# Designing a minibinder against an ABM domain-containing protein

This site asks a binder to satisfy several kinds of chemistry at once. The target, an ABM domain-containing protein from Alphaproteobacteria, presents the aromatic rings of phenylalanine, tyrosine and histidine beside basic side chains and a long loop with exposed backbone. A binder has to cover the nonpolar surface without leaving the polar groups unpaired.

Target sequence: MYIAMNRFRVVPGFEEAFENQWKAREGRLAEMPGYIEFHMLKGPKAEDHTLYASHTVWETHAHFVAWTKSEQFRAAHARAGESKVQYLSGPHFEGFDVIIHEDRSGKRSASEAA

Starting binder: GAIEELLEAAEELLELMEEIAEIDGGFREAKSVFRLQYELFVEEYEEGAEDIEESKEQFQEWYEFFKGQMIRVLRRLARQ

Co-folded model of the target and the binder:
Amino acid sequence: MYIAMNRFRVVPGFEEAFENQWKAREGRLAEMPGYIEFHMLKGPKAEDHTLYASHTVWETHAHFVAWTKSEQFRAAHARAGESKVQYLSGPHFEGFDVIIHEDRSGKRSASEAA
Amino acid sequence: GAIEELLEAAEELLELMEEIAEIDGGFREAKSVFRLQYELFVEEYEEGAEDIEESKEQFQEWYEFFKGQMIRVLRRLARQ
Repeated sequence: MYIAMNRFRVVPGFEEAFENQWKAREGRLAEMPGYIEFHMLKGPKAEDHTLYASHTVWETHAHFVAWTKSEQFRAAHARAGESKVQYLSGPHFEGFDVIIHEDRSGKRSASEAA
Repeated sequence: GAIEELLEAAEELLELMEEIAEIDGGFREAKSVFRLQYELFVEEYEEGAEDIEESKEQFQEWYEFFKGQMIRVLRRLARQ
């Protein structure tokens, strides 16, 4: 299991534009093999930015890599340079291998990279 | 070789995109997407991936795409 995260520091006044841009974006991830779930997270507000994070869960790292090479990824990012949202910094990408997973029943599994 | 020349050009583009992103914060998303593609391609190249020539062609398409986006943004900024 692999989790891809992006952190966005959105300039004050652009929060609605950021959220609307993401609300209008849909369906591309759900077409991909190994896609599990997605969350867009609104974090703390600081004086010079509001923090957001995207959190995407994949069955494997290879599924994430295949997504980045897909036509769906290209279509989803075709207008990246035309965004009206102003960022103080980011998006900052970070990828994580899940080493411990526990479900709502408390059932735990551990994965080991080979 | 051709891959190393493409990587050098990509690094130069990333530096220019970063300079533009300091002026136009909306361009930061474009830079971030291109950096991800660059880092993934470098990783494949360093690991000796069997399909590296196909990956090179795909990465070169990203390079040309974001170079075009950068030029459009620069033209927009010059009109202001």

The starting design, an 80-residue helical minibinder, met the target through helices 2 and 3. All structures and binding effects here were computed by a model, not measured. Each step was built on, and compared with, the best design up to that point, called the reference.

## Helix 2 and the target's long loop

The first step was G25I/F27L. The binder's G25 had made a backbone hydrogen bond to target Q86, and F27 had rested on target G81. The pair was predicted to impair binding. I25 lay against Q86 without the hydrogen bond, L27 found no lasting partner, and the binder's R28 stopped packing against target Y87 and S89. The start of helix 2 seemed to have loosened, though either substitution could have been responsible.

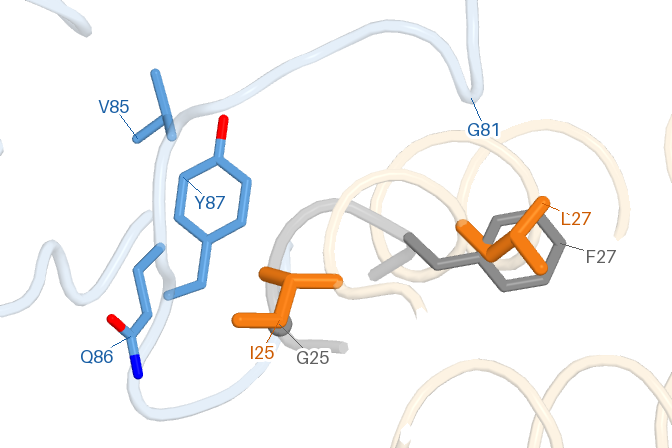
G25I/F27L near target G81, Q86 and Y87, with old side chains in gray, new ones in orange and target residues in blue. These views use one predicted model apiece and draw its polar contacts as dashes; the discussion ignores those that don't recur across predictions.

R28G/A30G/S55D/V73S came next. R28 had bonded to the backbone of target Y87 and lain along Y87 and S89. A30 had touched target A80, S55 had bonded to target K69, and V73 had grazed target G81. By the model, this variant was far less likely to bind, and it could not be placed reliably. The glycines may have both removed packing and weakened helix 2, but their share of the loss was not isolated.

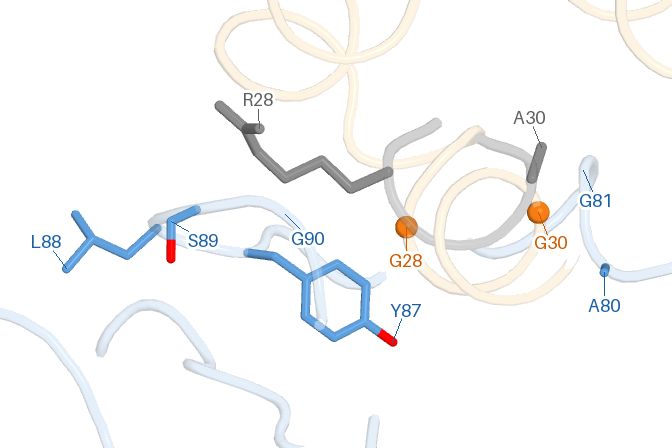
R28G and A30G beside target A80, G81, Y87 and S89.

D24E/R28E/A30E/F65I revisited R28 and A30, along with D24, which skimmed target Q86, and F65, which covered target A78. It was predicted to bind worse. E28 still followed the target loop but lacked the bond to Y87, and I65 left A78 and only brushed target R74. E30 gained a bond to the backbone of target G81, while the binder's F27 lost its hold there. The lost contacts, or the crowding of acids, may have outweighed the gains.

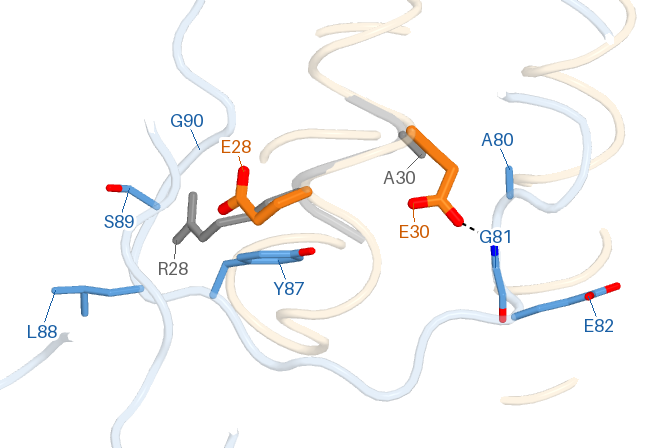
R28E and A30E with target A80, G81 and Y87 through G90.

In G25Y/G26Q/L40N/F65M, the residues replaced were G25, bonded to target Q86; G26, lightly touching the same loop; L40, against target T68; and F65, on target A78. The predicted harm to binding was large, and no dependable pose emerged. Perhaps the loop left no room for side chains at the glycines, although the polar N40 could also have contributed.

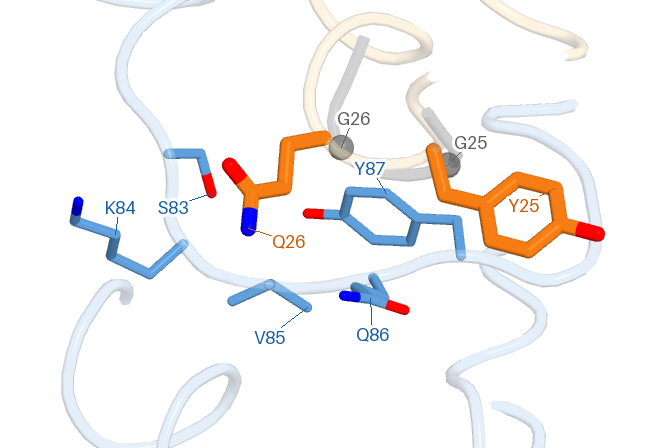
G25Y and G26Q next to the target loop from S83 to Y87.

R28Y changed only the arginine that lay along target Y87 and S89 and bonded to the Y87 backbone. It was predicted to improve binding and became the reference. The tyrosine gave up that bond but spread across target Y87, L88, S89 and G90, and the binder's E29 picked up a hydrogen bond to target S83. A broad ring apparently covered this stretch better than a flexible, charged chain.

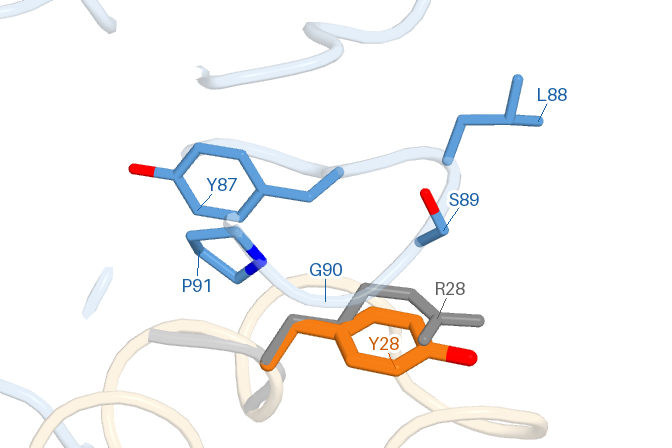
R28Y against target Y87, L88, S89, G90 and P91.

S32G removed a small side chain that sat against target P91. The model favored the glycine for binding, so it was carried forward. G32 hardly touched P91, and no new contact explained the gain. Removing a hydroxyl from beside the proline ring may have eased the fit.

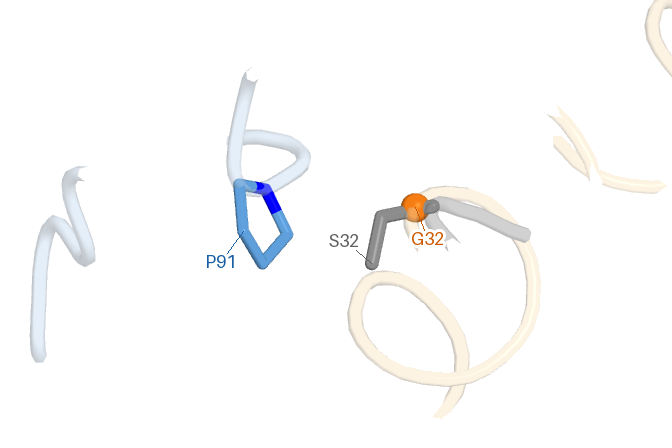
S32G opposite target P91.

## Target R74, F73 and Q86

E61Q neutralized the helix 3 glutamate that formed a salt bridge with target R74. Predicted binding worsened. Q61 still hydrogen-bonded to the arginine, which suggested that the charge itself mattered in this reference, where no other acid was paired with R74.

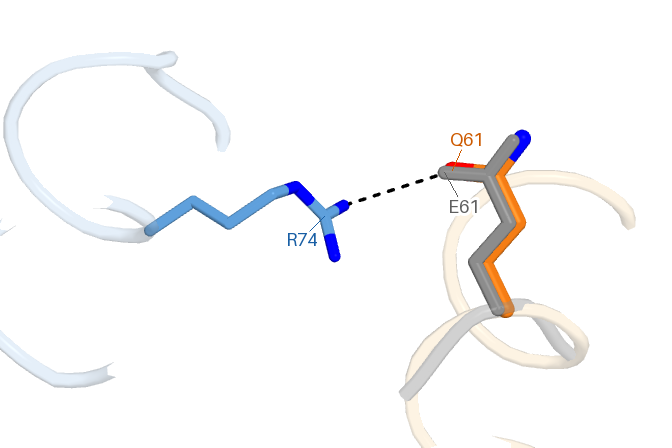
E61Q facing target R74.

V33I/E61Q combined that substitution with a larger side chain at V33, which lay on target F73 and H77. This too was predicted to be harmful. I33 kept both partners, but the salt bridge again became a hydrogen bond, and packing was lost between binder E29 and target A80 and between binder L36 and target F73. Isoleucine evidently did not make up for the missing charge.

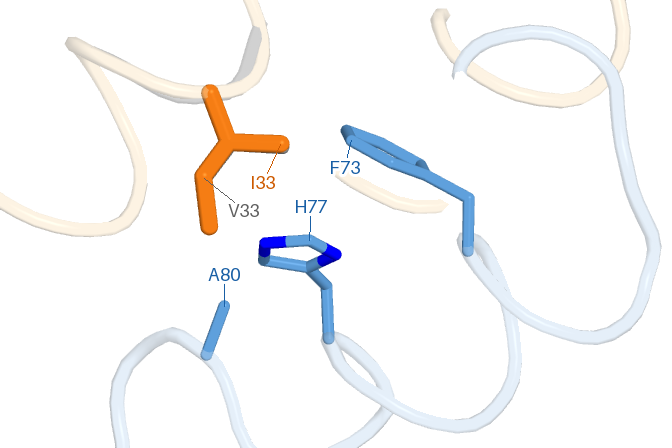
V33I with target F73, H77 and A80.

D24E lengthened a binder loop residue that by now hydrogen-bonded to target Q86. The variant was less likely to bind, by the model. E24 made only glancing contact with Q86. Since the charge was unchanged, the extra methylene probably put the carboxylate out of position.

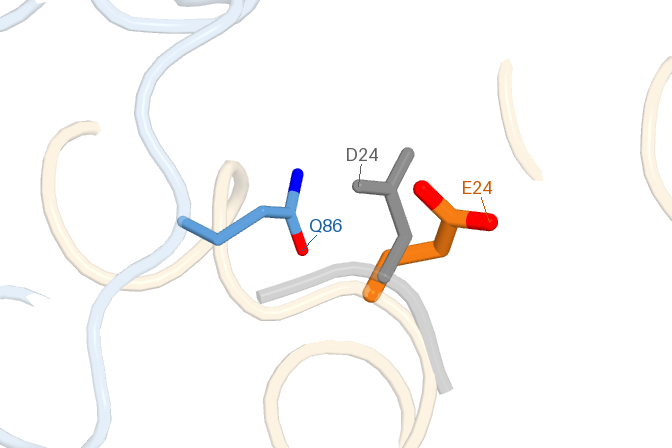
D24E beside target Q86.

## The aromatic patch and the neighboring target helix

E29Y/L40I/F65D/V73A altered both contact helices. E29 had hydrogen-bonded to target Q21, S83 and Y87 and formed a salt bridge with target R25. L40 had lain on target T68, F65 on target A78, and V73 at the fringe of target G81. Together the substitutions were predicted to improve binding, and all were kept.

Y29 settled among target F8, H77, A80 and Y87, with hydrogen bonds to R25 and H77. D65 formed a salt bridge with target R74, I40 stayed on T68, and A73 had no lasting contact. The binder's Q69 and R76 also gained bonds to the backbone of target A80 and G81, respectively. Tyrosine plausibly suited a pocket that was both aromatic and polar, and aspartate suited the arginine, but neither was tested alone.

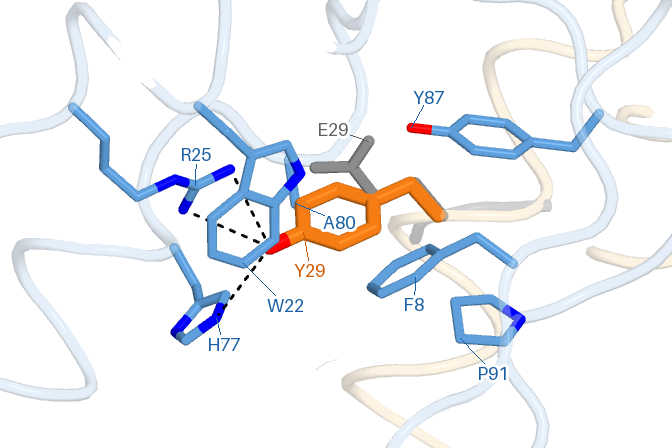
E29Y among target F8, W22, R25, H77, A80, Y87 and P91.

Q37L/Q58I replaced a glutamine bonded to the backbone of target T68 and another that just reached target K69 and R74. The result was predicted to bind better and became the reference. L37 leaned on target F73, I58 lay along K69, and the binder's I40 now met target F64. The added nonpolar contact, presumably including the hydrocarbon part of the lysine, appeared to repay the lost hydrogen bond.

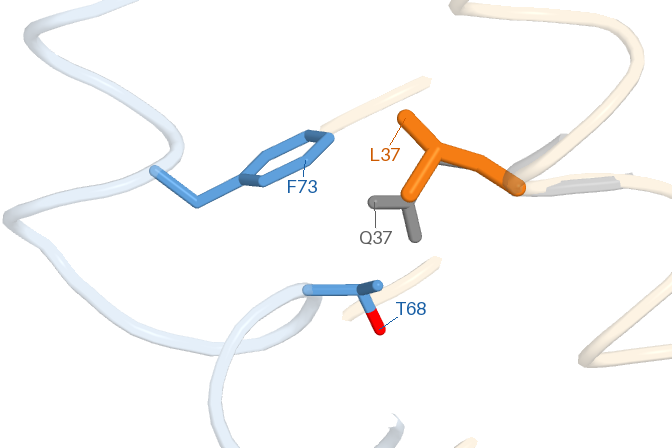
Q37L near target T68 and F73.

V33I was then tried alone, at the valine resting on target F73 and H77. It left predicted binding essentially unchanged and was not adopted. I33 touched the same rings, so the extra carbon seemed to fit without adding much.

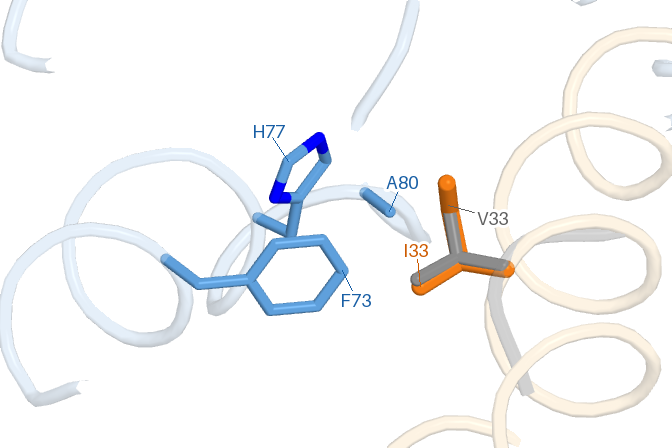
V33I against target F73, H77 and A80.

V33I/E61Q returned on this newer reference, where V33 still met target F73 and H77 and E61 still paired with target R74. This time the pair was predicted to be harmless, though no better, and the reference stood. I33 kept its contacts, Q61 scarcely reached R74, and the binder's G26 gained a backbone bond to target Q86. The likeliest difference from the earlier attempt was D65, which now gave R74 another acidic partner.

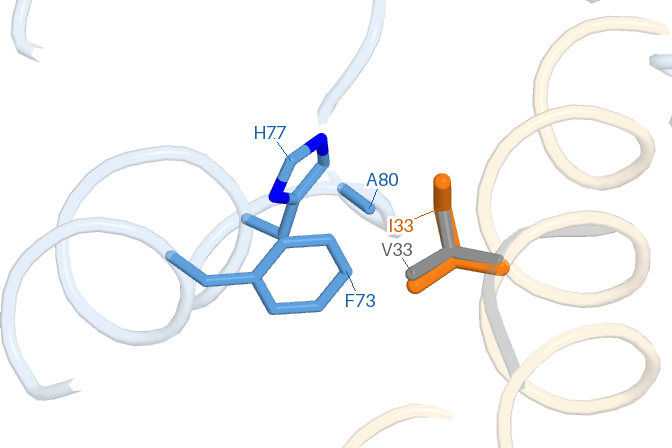
V33I beside target F73, H77 and A80.

V33I/E61Q/W62Q/K67R extended that pair to W62, which lay on target F73 and R74, and K67, which had no regular target contact. The set was predicted to help binding and was carried forward whole. Q62 bonded to the backbone of target T68, which had lost a partner with Q37L. Q61 rested against R74, I33 kept its partners, R67 stayed clear of the target, and I40 lost touch with target F64. Since V33I/E61Q had been neutral, the gain probably involved the added substitutions, with W62Q the more plausible because it lay in the interface.

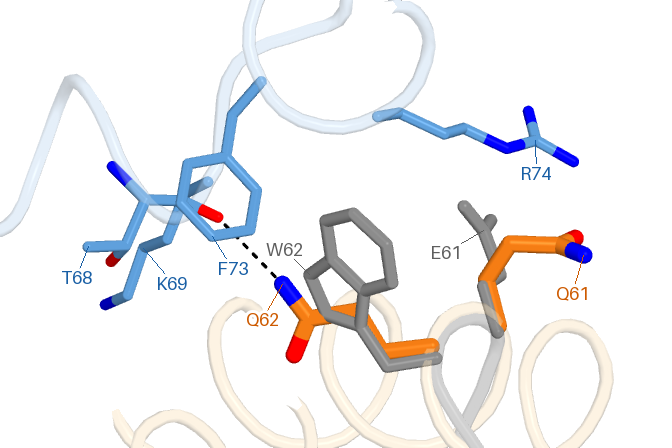
W62Q and E61Q with target T68, K69, F73 and R74.

## From the Y87 pocket to the K69 edge

Y29K/D65Y replaced the tyrosine held among target F8, R25, H77, A80, Y87 and P91, and the aspartate paired with target R74. It was predicted to impair binding. K29 retained only A80 and Y87, and Y65 lay on R74 with no charge to offer. The binder's Q61 lost its packing on R74, and Q69 its bond to target A80. An underfilled pocket, a lysine near target R25 and the missing salt bridge were all credible causes.

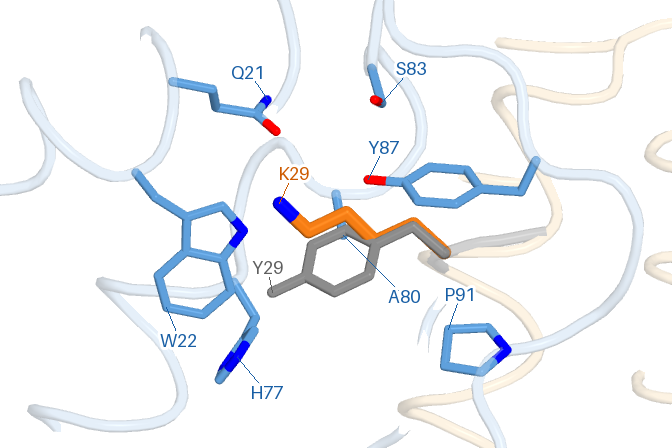
Y29K among target Q21, W22, H77, A80, S83, Y87 and P91.

The next step was Y28I/L37V/E44R/F66W. Y28 had covered target Y87 through G90, L37 had met target F73, E44 had formed a salt bridge with target K69, and F66 had brushed target H77. The variant was predicted to bind far worse. Its modelled pose shifted, with I28 on target V65, V37 near target A80, W66 on target P91 and R44 unpartnered. Shrinking the packing residues while reversing a charge opposite K69 may have undone the original arrangement.

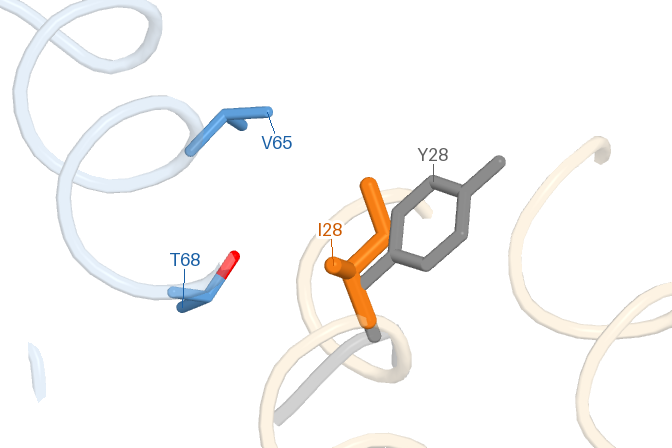
Y28I with target V65 and T68, with the old binder laid onto the new pose.

I40M/S55D/I58R/D65E changed I40 on target T68, S55 and I58 at target K69, and D65 at target R74. By the model, binding became much less likely. Some contacts looked favorable: M40 reached target F64 and V65 as well as T68, D55 paired with K69, and E65 kept the bridge to R74. However, R58 put a positive charge close to K69, and the binder's Q61 and Q69 lost contacts with target R74 and A80. Repulsion was the most obvious suspect, though it was not isolated.

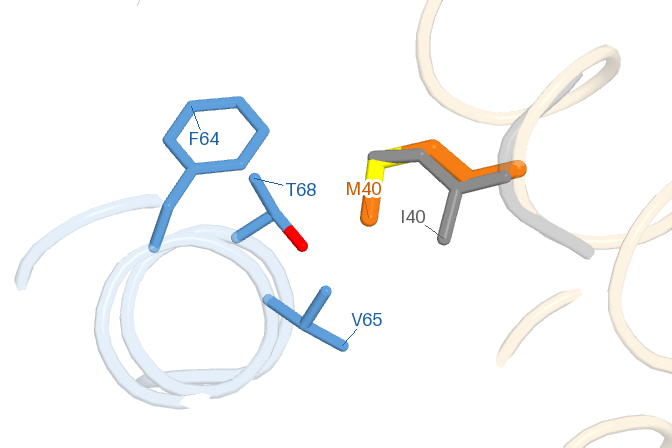
I40M next to target F64, V65 and T68.

E5R/I23R/D51N/Y63A involved binder residues with no regular target contact, in helix 1, a loop and helix 3. It was predicted to be neutral for binding and was not kept. N51 came just within reach of target K69, I40 regained target F64, and the other new residues stayed off the target. That location probably explained why such large chemical changes mattered so little.

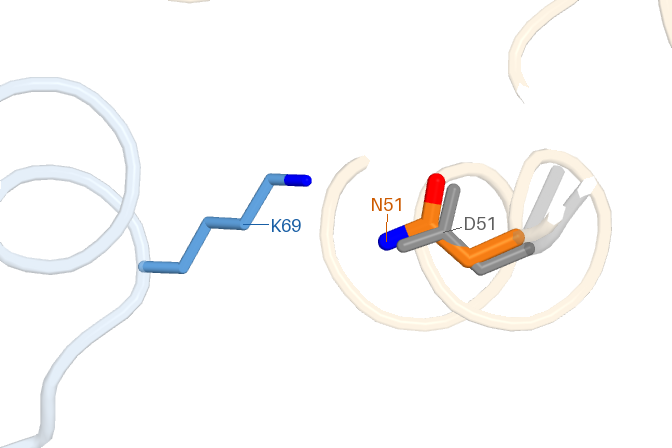
D51N near target K69.

## The whole interface

The best design was the reference reached with V33I/E61Q/W62Q/K67R, which also carried R28Y, S32G, E29Y/L40I/F65D/V73A and Q37L/Q58I. It was predicted to bind far better than the starting design, with a confidently modelled interface.

Final binder: GAIEELLEAAEELLELMEEIAEIDGGFYYAKGIFRLLYEIFVEEYEEGAEDIEESKEIFQQQYEDFRGQMIRALRRLARQ

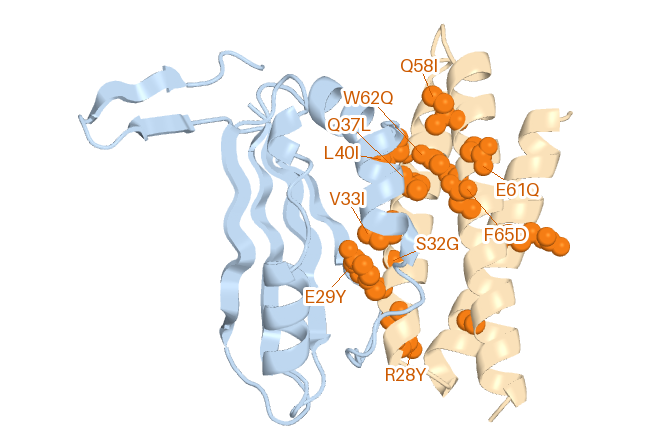
The final complex, with the target in pale blue, the binder in pale orange and side chains that differ from the start as orange spheres.

Along the target's long loop, the predictions favored tyrosine at binder position 28 to cover Y87 through G90, and glycine at 32 opposite target P91. Both were supported by single substitutions, as was the preference for aspartate over glutamate at 24. Tyrosine at 29, packing among target F8, H77 and Y87 and bonding to R25, was favored as part of a group. The binder's Q69 and R76 supplied hydrogen bonds to the backbone around target G81.

Across target F64, T68 and F73, the favored binder residues were aliphatic: valine or isoleucine at 33, leucine at 36 and 37, and isoleucine at 40, with Q62 bonding to the T68 backbone. Target K69 was met by the binder's E44, S55 and I58. Target R74 appeared to need an acidic partner, and E61 seemed dispensable only once D65 was present.

The predictions argued against leaving R74 without an acid. On evidence from combined substitutions only, they also disfavored bulky replacements for the binder's G25 and G26, loss of the rings at 28 and 29, and positive charges at 44 or 58 facing target K69.